Scientist: The target is a Rap1a immunity protein domain-containing protein from Bdellovibrionota: MKTKLSILALVLAFGPYTLLQHAKVMDVPLGAFLGEWSYANGYDFSAKIFNNFACHKNEAVACSLLAELEARSGDMIQASNLTMKACSLGLSSACPQILE

The starting antibody Fv, numbered sequentially along each chain, is: VH: QVQLVQSGAEVKKPGSSVKVSCKASGGGIYNYIISWVRQAPGQGLEWMGGIVLMYDAINYAQKFQGRVTITADESTSTAYMELSSLRSEDTAVYYCARNYYFVTSSDLAMAVWGQGTLVTVSS VL: AIRMTQSPSSVSASVGDRVTITCRASQGISNALAWYQQKPGRAPKLLISTASTLQSGVPSRFSGGGSGRGFTLTISSLQLEDFATYYCQQYSRFPWTFGQGTKVEIK

Structure prediction before any mutation:
Amino acid sequence: MKTKLSILALVLAFGPYTLLQHAKVMDVPLGAFLGEWSYANGYDFSAKIFNNFACHKNEAVACSLLAELEARSGDMIQASNLTMKACSLGLSSACPQILE
Amino acid sequence: QVQLVQSGAEVKKPGSSVKVSCKASGGGIYNYIISWVRQAPGQGLEWMGGIVLMYDAINYAQKFQGRVTITADESTSTAYMELSSLRSEDTAVYYCARNYYFVTSSDLAMAVWGQGTLVTVSS
Amino acid sequence: AIRMTQSPSSVSASVGDRVTITCRASQGISNALAWYQQKPGRAPKLLISTASTLQSGVPSRFSGGGSGRGFTLTISSLQLEDFATYYCQQYSRFPWTFGQGTKVEIK
Repeated sequence: MKTKLSILALVLAFGPYTLLQHAKVMDVPLGAFLGEWSYANGYDFSAKIFNNFACHKNEAVACSLLAELEARSGDMIQASNLTMKACSLGLSSACPQILE
Repeated sequence: QVQLVQSGAEVKKPGSSVKVSCKASGGGIYNYIISWVRQAPGQGLEWMGGIVLMYDAINYAQKFQGRVTITADESTSTAYMELSSLRSEDTAVYYCARNYYFVTSSDLAMAVWGQGTLVTVSS
Repeated sequence: AIRMTQSPSSVSASVGDRVTITCRASQGISNALAWYQQKPGRAPKLLISTASTLQSGVPSRFSGGGSGRGFTLTISSLQLEDFATYYCQQYSRFPWTFGQGTKVEIK
């Protein structure tokens, strides 16, 4: 509860540029958690920032969530690229099925 | 081979709504882009919006924002377009269209088209 | 929204002529461009995707070129069945947009 409120205050108060400057303090599990949490709560701006961070660190789920956010904003080419990255990182749900 | 089969022609009064269906047979809708495109008599093609179930994504052209609702039901492989507050200038043929490959391919062009649904709006 | 501008609006041509249709985008779309053929009373038919990739069953007299903002559709030797209206369409970003169309007519 306190951790959730502190994370929200950090996201809202510091903005995405400040969060990038503190990347050494944010570990990959925290970045991935903030990405999922922001996505689940409809904070699209923050969700893009945290999932972009985690996707750059090769978190497959973050790449998949970022793909959904890009598709909703209308960038289907980027959504496709991110989905394929998630697949290559081992997220089988992001992989296209082989046609028989 | 996938086919898109649309609901039949409709005659509507101004101020009413129309809901056109588009059933994909021989293929799916989940990991594809389902688009709605209209064409008024003697006019060009006009993209209205599209839905991608895989991404839970819906996009509308600005002209139709607020009047158009695009939905889909994966269990029946059917997409729907509802246009409200109809005017005489909404008289057109309405097409649904789908890309051929998965939405994760580089080729997203509308390769598969429904037969079109004529909607006539007259008093 | 990305504006697509076709030229010419119409072409009057004879069987055997070379016809070139131009499409310009208001911003860069890489190769995310499609060309459609439409005959009266029919649904559009996809001819070319990714600016230059010919669709299955489309005759080799059709070719597409360009990237970024400027694109062409060329019919190298016009046939009787090619008299139709042609549309370019970008699929780089939603909302997707069409050019206004080019009608190819018998001279």

Colleague: The structures and binding effects are predictions rather than measurements, so they may be mistaken.

Scientist: What do heavy-chain Y101N and S105G do together in CDR-H3?

Colleague: They are predicted to weaken binding. Originally Tyr101 has no stable contact and Ser105 only grazes target Ser80. The variant cannot be placed reliably on the target, so contacts don't show which change is responsible. The starting design remains the baseline.

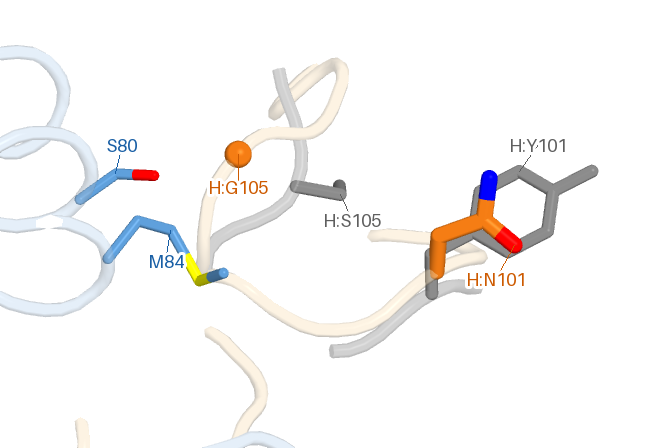
Heavy-chain Y101N and S105G with target Ser80 and Met84, with old side chains gray, new ones orange and target residues blue. Dashes in these pictures mark polar contacts in a single prediction; the text follows the consensus of the predictions, so the two can differ.

Scientist: How about light-chain A32G in CDR-L1 with R93Y in CDR-L3?

Colleague: Computed binding goes down sharply, and both are dropped. Ala32 makes no lasting contact, but Arg93 forms a salt bridge with target Asp75, which neutral tyrosine cannot do. That may be the cost, though the changes come together and the new pose is uncertain.

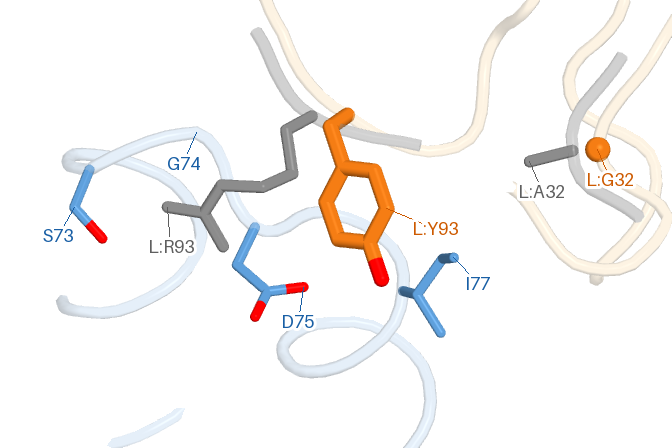
Light-chain A32G and R93Y with target Ser73, Gly74, Asp75 and Ile77.

Scientist: And heavy-chain F102I, in CDR-H3?

Colleague: Predicted binding is about the same. Phenylalanine rests against target Pro96, while the smaller isoleucine only brushes it, so that contact seems to matter little in this pose. Phe102 stays.

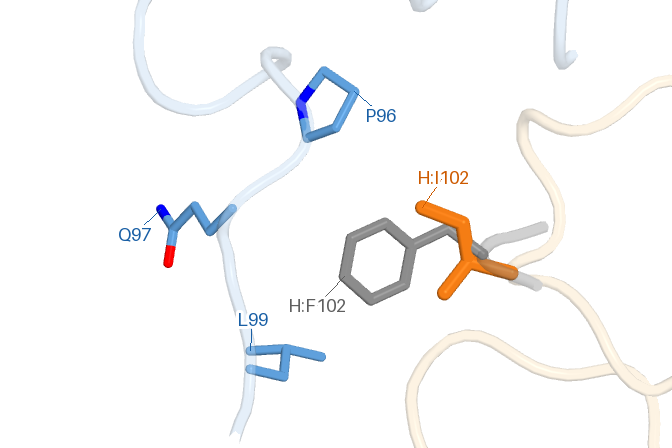
Heavy-chain F102I with target Pro96, Gln97 and Leu99.

Scientist: What about heavy-chain G28S in CDR-H1 plus V103T in CDR-H3?

Colleague: The modelled interaction gets stronger, and both enter the baseline. Position 28 has no stable contact either way. Val103 skims target Met76 and Ser80, whereas the similarly shaped but more polar threonine sits against target Thr83 and Pro96 in a shifted pose. Heavy-chain Phe102 gains packing with target Met76 and Ala79, and its backbone hydrogen-bonds to Ser80. Meanwhile heavy-chain Tyr55 stops packing against Met76 and Ala79, and heavy-chain Asp56 loses its backbone hydrogen bond to target Arg72. Neither change can be credited alone.

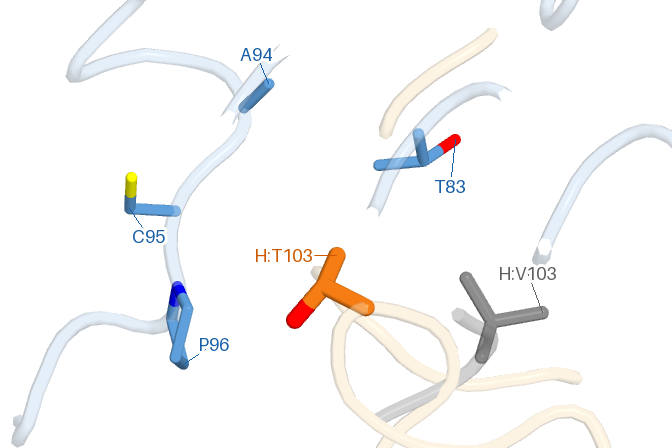
Heavy-chain V103T with target Thr83, Ala94, Cys95 and Pro96, the old binder overlaid on the new pose.

Scientist: What does heavy-chain Y101N do by itself?

Colleague: The predicted effect is positive, so it is kept. Neither residue contacts the target steadily, and heavy-chain Phe102 loses its packing with target Ala79, so contacts don't explain the gain. This casts suspicion on S105G in the earlier pair, although the baseline differs.

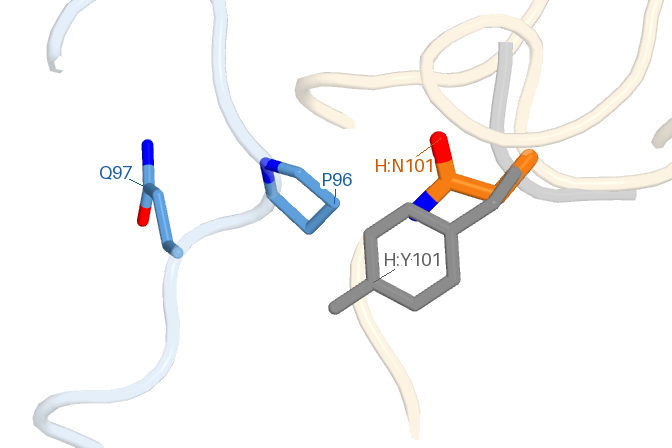
Heavy-chain Y101N with target Pro96 and Gln97.

Scientist: How does heavy-chain T103D fare?

Colleague: It is predicted to weaken binding greatly, so Thr103 stays. Aspartate still meets target Pro96 but no longer lies against Thr83. A plausible cost is stripping water from a charged group beside the nonpolar proline ring.

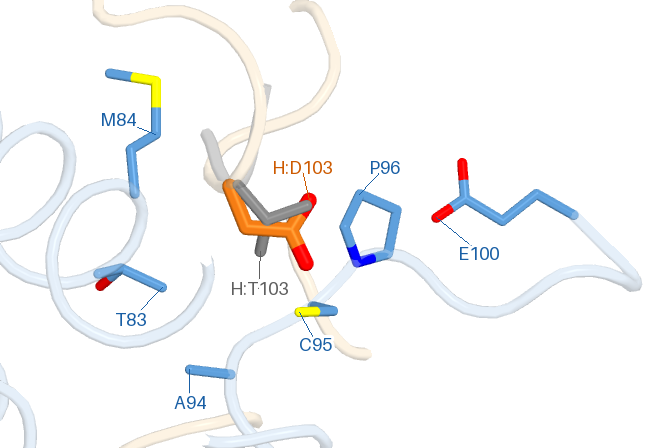
Heavy-chain T103D with target Thr83, Met84, Pro96 and Glu100.

Scientist: Further along that loop, what about heavy-chain S106G?

Colleague: The predicted effect is strongly negative, and serine is retained. It lightly touches target Ile77, Ser80, Asn81 and Met84, while glycine reaches only Ile77 and Ser80. A new backbone hydrogen bond from heavy-chain Tyr55 to target Arg72 doesn't compensate. The lost contacts are faint, so extra loop flexibility may be the larger problem.

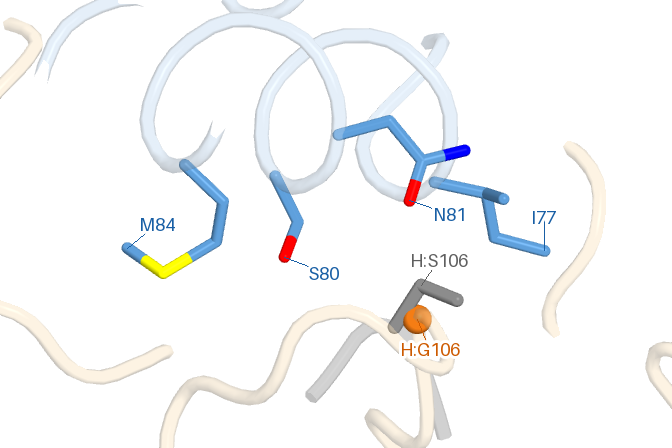
Heavy-chain S106G with target Ile77, Ser80, Asn81 and Met84.

Scientist: And heavy-chain T103G?

Colleague: Computed binding hardly moves, and the baseline stands. Threonine's packing with target Thr83 and Pro96 gives way to a hydrogen bond from glycine's backbone to Ser80. Heavy-chain Phe102 trades target Met76 and Ser80 for Ala79, heavy-chain Met54 settles against target Thr83, and heavy-chain Tyr55 loses target Ala71. These exchanges may cancel out. Since the side chain is dispensable, aspartate's penalty here probably reflects its charge.

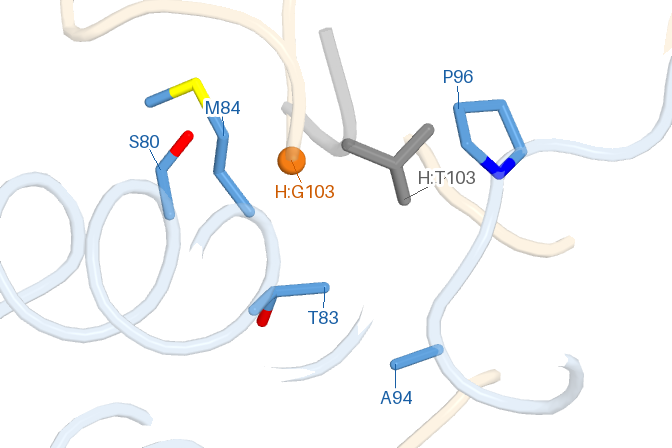
Heavy-chain T103G with target Ser80, Thr83 and Pro96.

Scientist: What happens with heavy-chain F102L?

Colleague: The modelled interaction gets much weaker, so Phe102 stays. Leucine keeps the backbone hydrogen bond to target Ser80 but leans on that serine instead of Met76. Heavy-chain Tyr55 picks up target Met76 and Ala79. However, heavy-chain Asn59 loses its hydrogen bond to target Ala71, light-chain Tyr91 its packing with target Ile77, and light-chain Arg93 its salt bridge. Isoleucine's neutral result belongs to the earlier pose, so the ring may matter more once it lies against Met76.

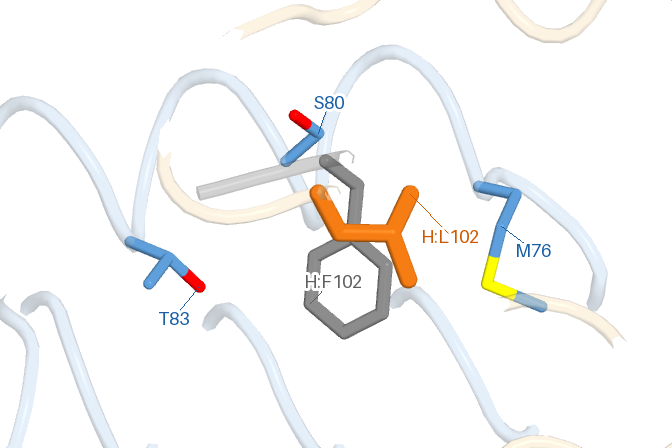
Heavy-chain F102L with target Met76, Ser80 and Thr83.

Scientist: What about light-chain F94L, in CDR-L3?

Colleague: Computed binding goes down steeply, and the variant is set aside. Both residues lie against target Gly74 and Met76 and form a backbone-to-backbone hydrogen bond with Gly74, so the contacts don't explain it. A broad, flat ring may cover that patch better than a branched chain.

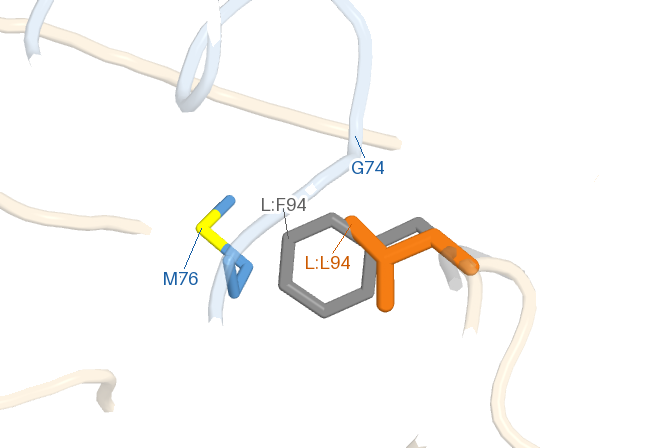
Light-chain F94L with target Gly74 and Met76.

Scientist: In CDR-H2, how does heavy-chain N59D do?

Colleague: Its predicted effect is very negative, so Asn59 remains. Asparagine hydrogen-bonds to the backbone of target Ala71, while aspartate holds no stable contact. The amide probably donates to a carbonyl oxygen, which a carboxylate cannot do despite its similar size.

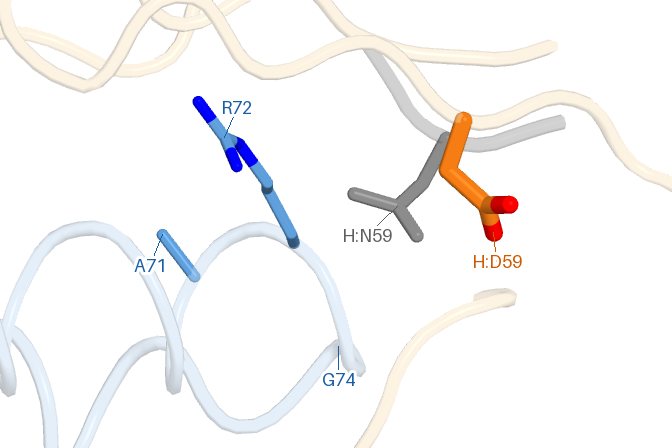
Heavy-chain N59D with target Ala71, Arg72 and Gly74.

Scientist: And heavy-chain M54L, in the same loop?

Colleague: That is predicted to weaken binding and isn't kept. Methionine grazes target Thr83, Ser93 and Ala94, and leucine misses Ala94. The longer, more flexible side chain may fit this edge better.

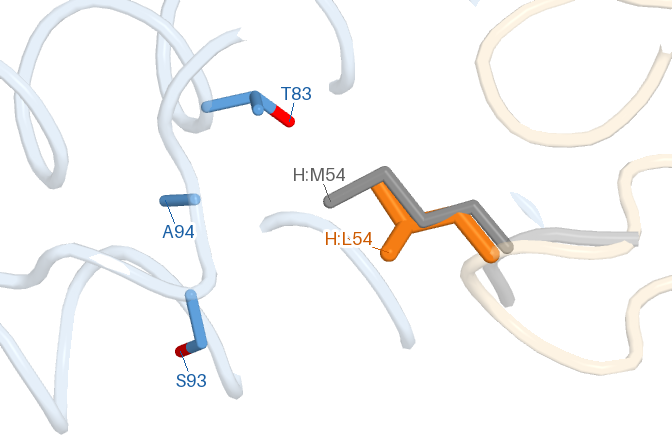
Heavy-chain M54L with target Thr83, Ser93 and Ala94.

Scientist: What does the nearby heavy-chain A57W do?

Colleague: The modelled interaction gets far weaker, and Ala57 stays. Tryptophan meets target Ala71 and Arg72 just as alanine does, but the heavy-chain Asn59 hydrogen bond and the light-chain Arg93 salt bridge disappear. Its bulk may push those partners out of alignment.

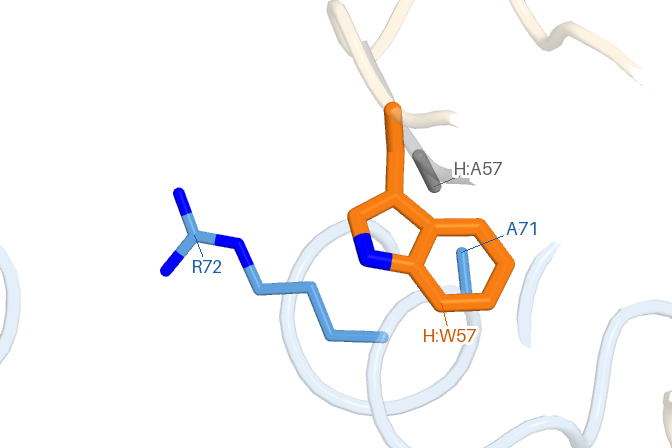
Heavy-chain A57W with target Ala71 and Arg72.

Scientist: How about heavy-chain I33V, in CDR-H1?

Colleague: Computed binding goes up, and valine joins the baseline. Both residues nestle against target Met76, so the contacts offer no clear reason. Being one carbon smaller, valine might ease crowding around that methionine.

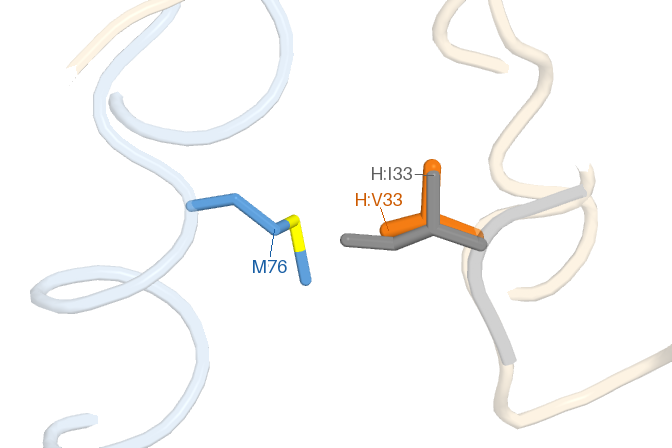
Heavy-chain I33V with target Met76.

Scientist: What about heavy-chain V33W together with T104I in CDR-H3?

Colleague: The pair is predicted to weaken binding severely and is dropped. In the baseline, Val33 rests on target Met76 and Thr104 on target Pro96, but the variant has no dependable pose. Tryptophan could overcrowd Met76 or isoleucine could disturb the loop, and the effects can't be separated.

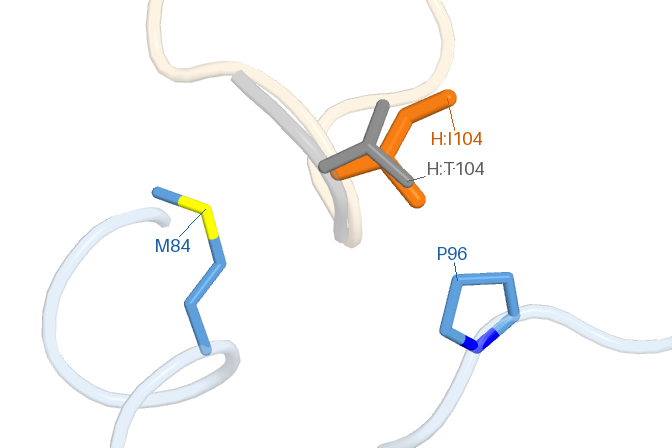
Heavy-chain T104I with target Met84 and Pro96.

Scientist: Which design comes out best overall?

Colleague: The one carrying heavy-chain G28S, I33V, Y101N and V103T. Its interface is confidently modelled, and its predicted binding is much stronger than at the start: VH: QVQLVQSGAEVKKPGSSVKVSCKASGGSIYNYVISWVRQAPGQGLEWMGGIVLMYDAINYAQKFQGRVTITADESTSTAYMELSSLRSEDTAVYYCARNYNFTTSSDLAMAVWGQGTLVTVSS VL: AIRMTQSPSSVSASVGDRVTITCRASQGISNALAWYQQKPGRAPKLLISTASTLQSGVPSRFSGGGSGRGFTLTISSLQLEDFATYYCQQYSRFPWTFGQGTKVEIK

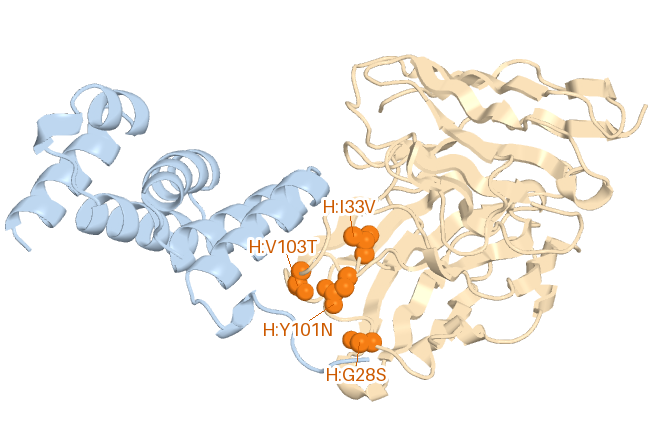
The final complex, with the target pale blue, the binder pale orange and side chains that differ from the start as orange spheres.

Scientist: So what does this target want from a binder?

Colleague: The predictions favor a hydrophobic cradle around target Met76: compact heavy-chain Val33 and Val52, heavy-chain Leu108, and the rings of heavy-chain Phe102 and light-chain Phe94. Beside it, light-chain Tyr91 covers target Ile77.

Around that core they favor matched polar partners: a hydrogen-bond donor at heavy-chain 59 for the backbone of target Ala71, and a positive charge at light-chain 93 for target Asp75. Heavy-chain Tyr32 and Tyr55 hydrogen-bond to target Glu100 and Thr83, respectively. CDR-H3 offers its backbone to target Ser80 and the uncharged Thr103 and Thr104 to target Pro96. On the heavy chain, they also prefer flexible Met54, small Ala57 and Asn101.

They disfavor leucine in place of either core phenylalanine and, on the heavy chain, aspartate at 59 or 103, bulk at 57 and glycine at 106.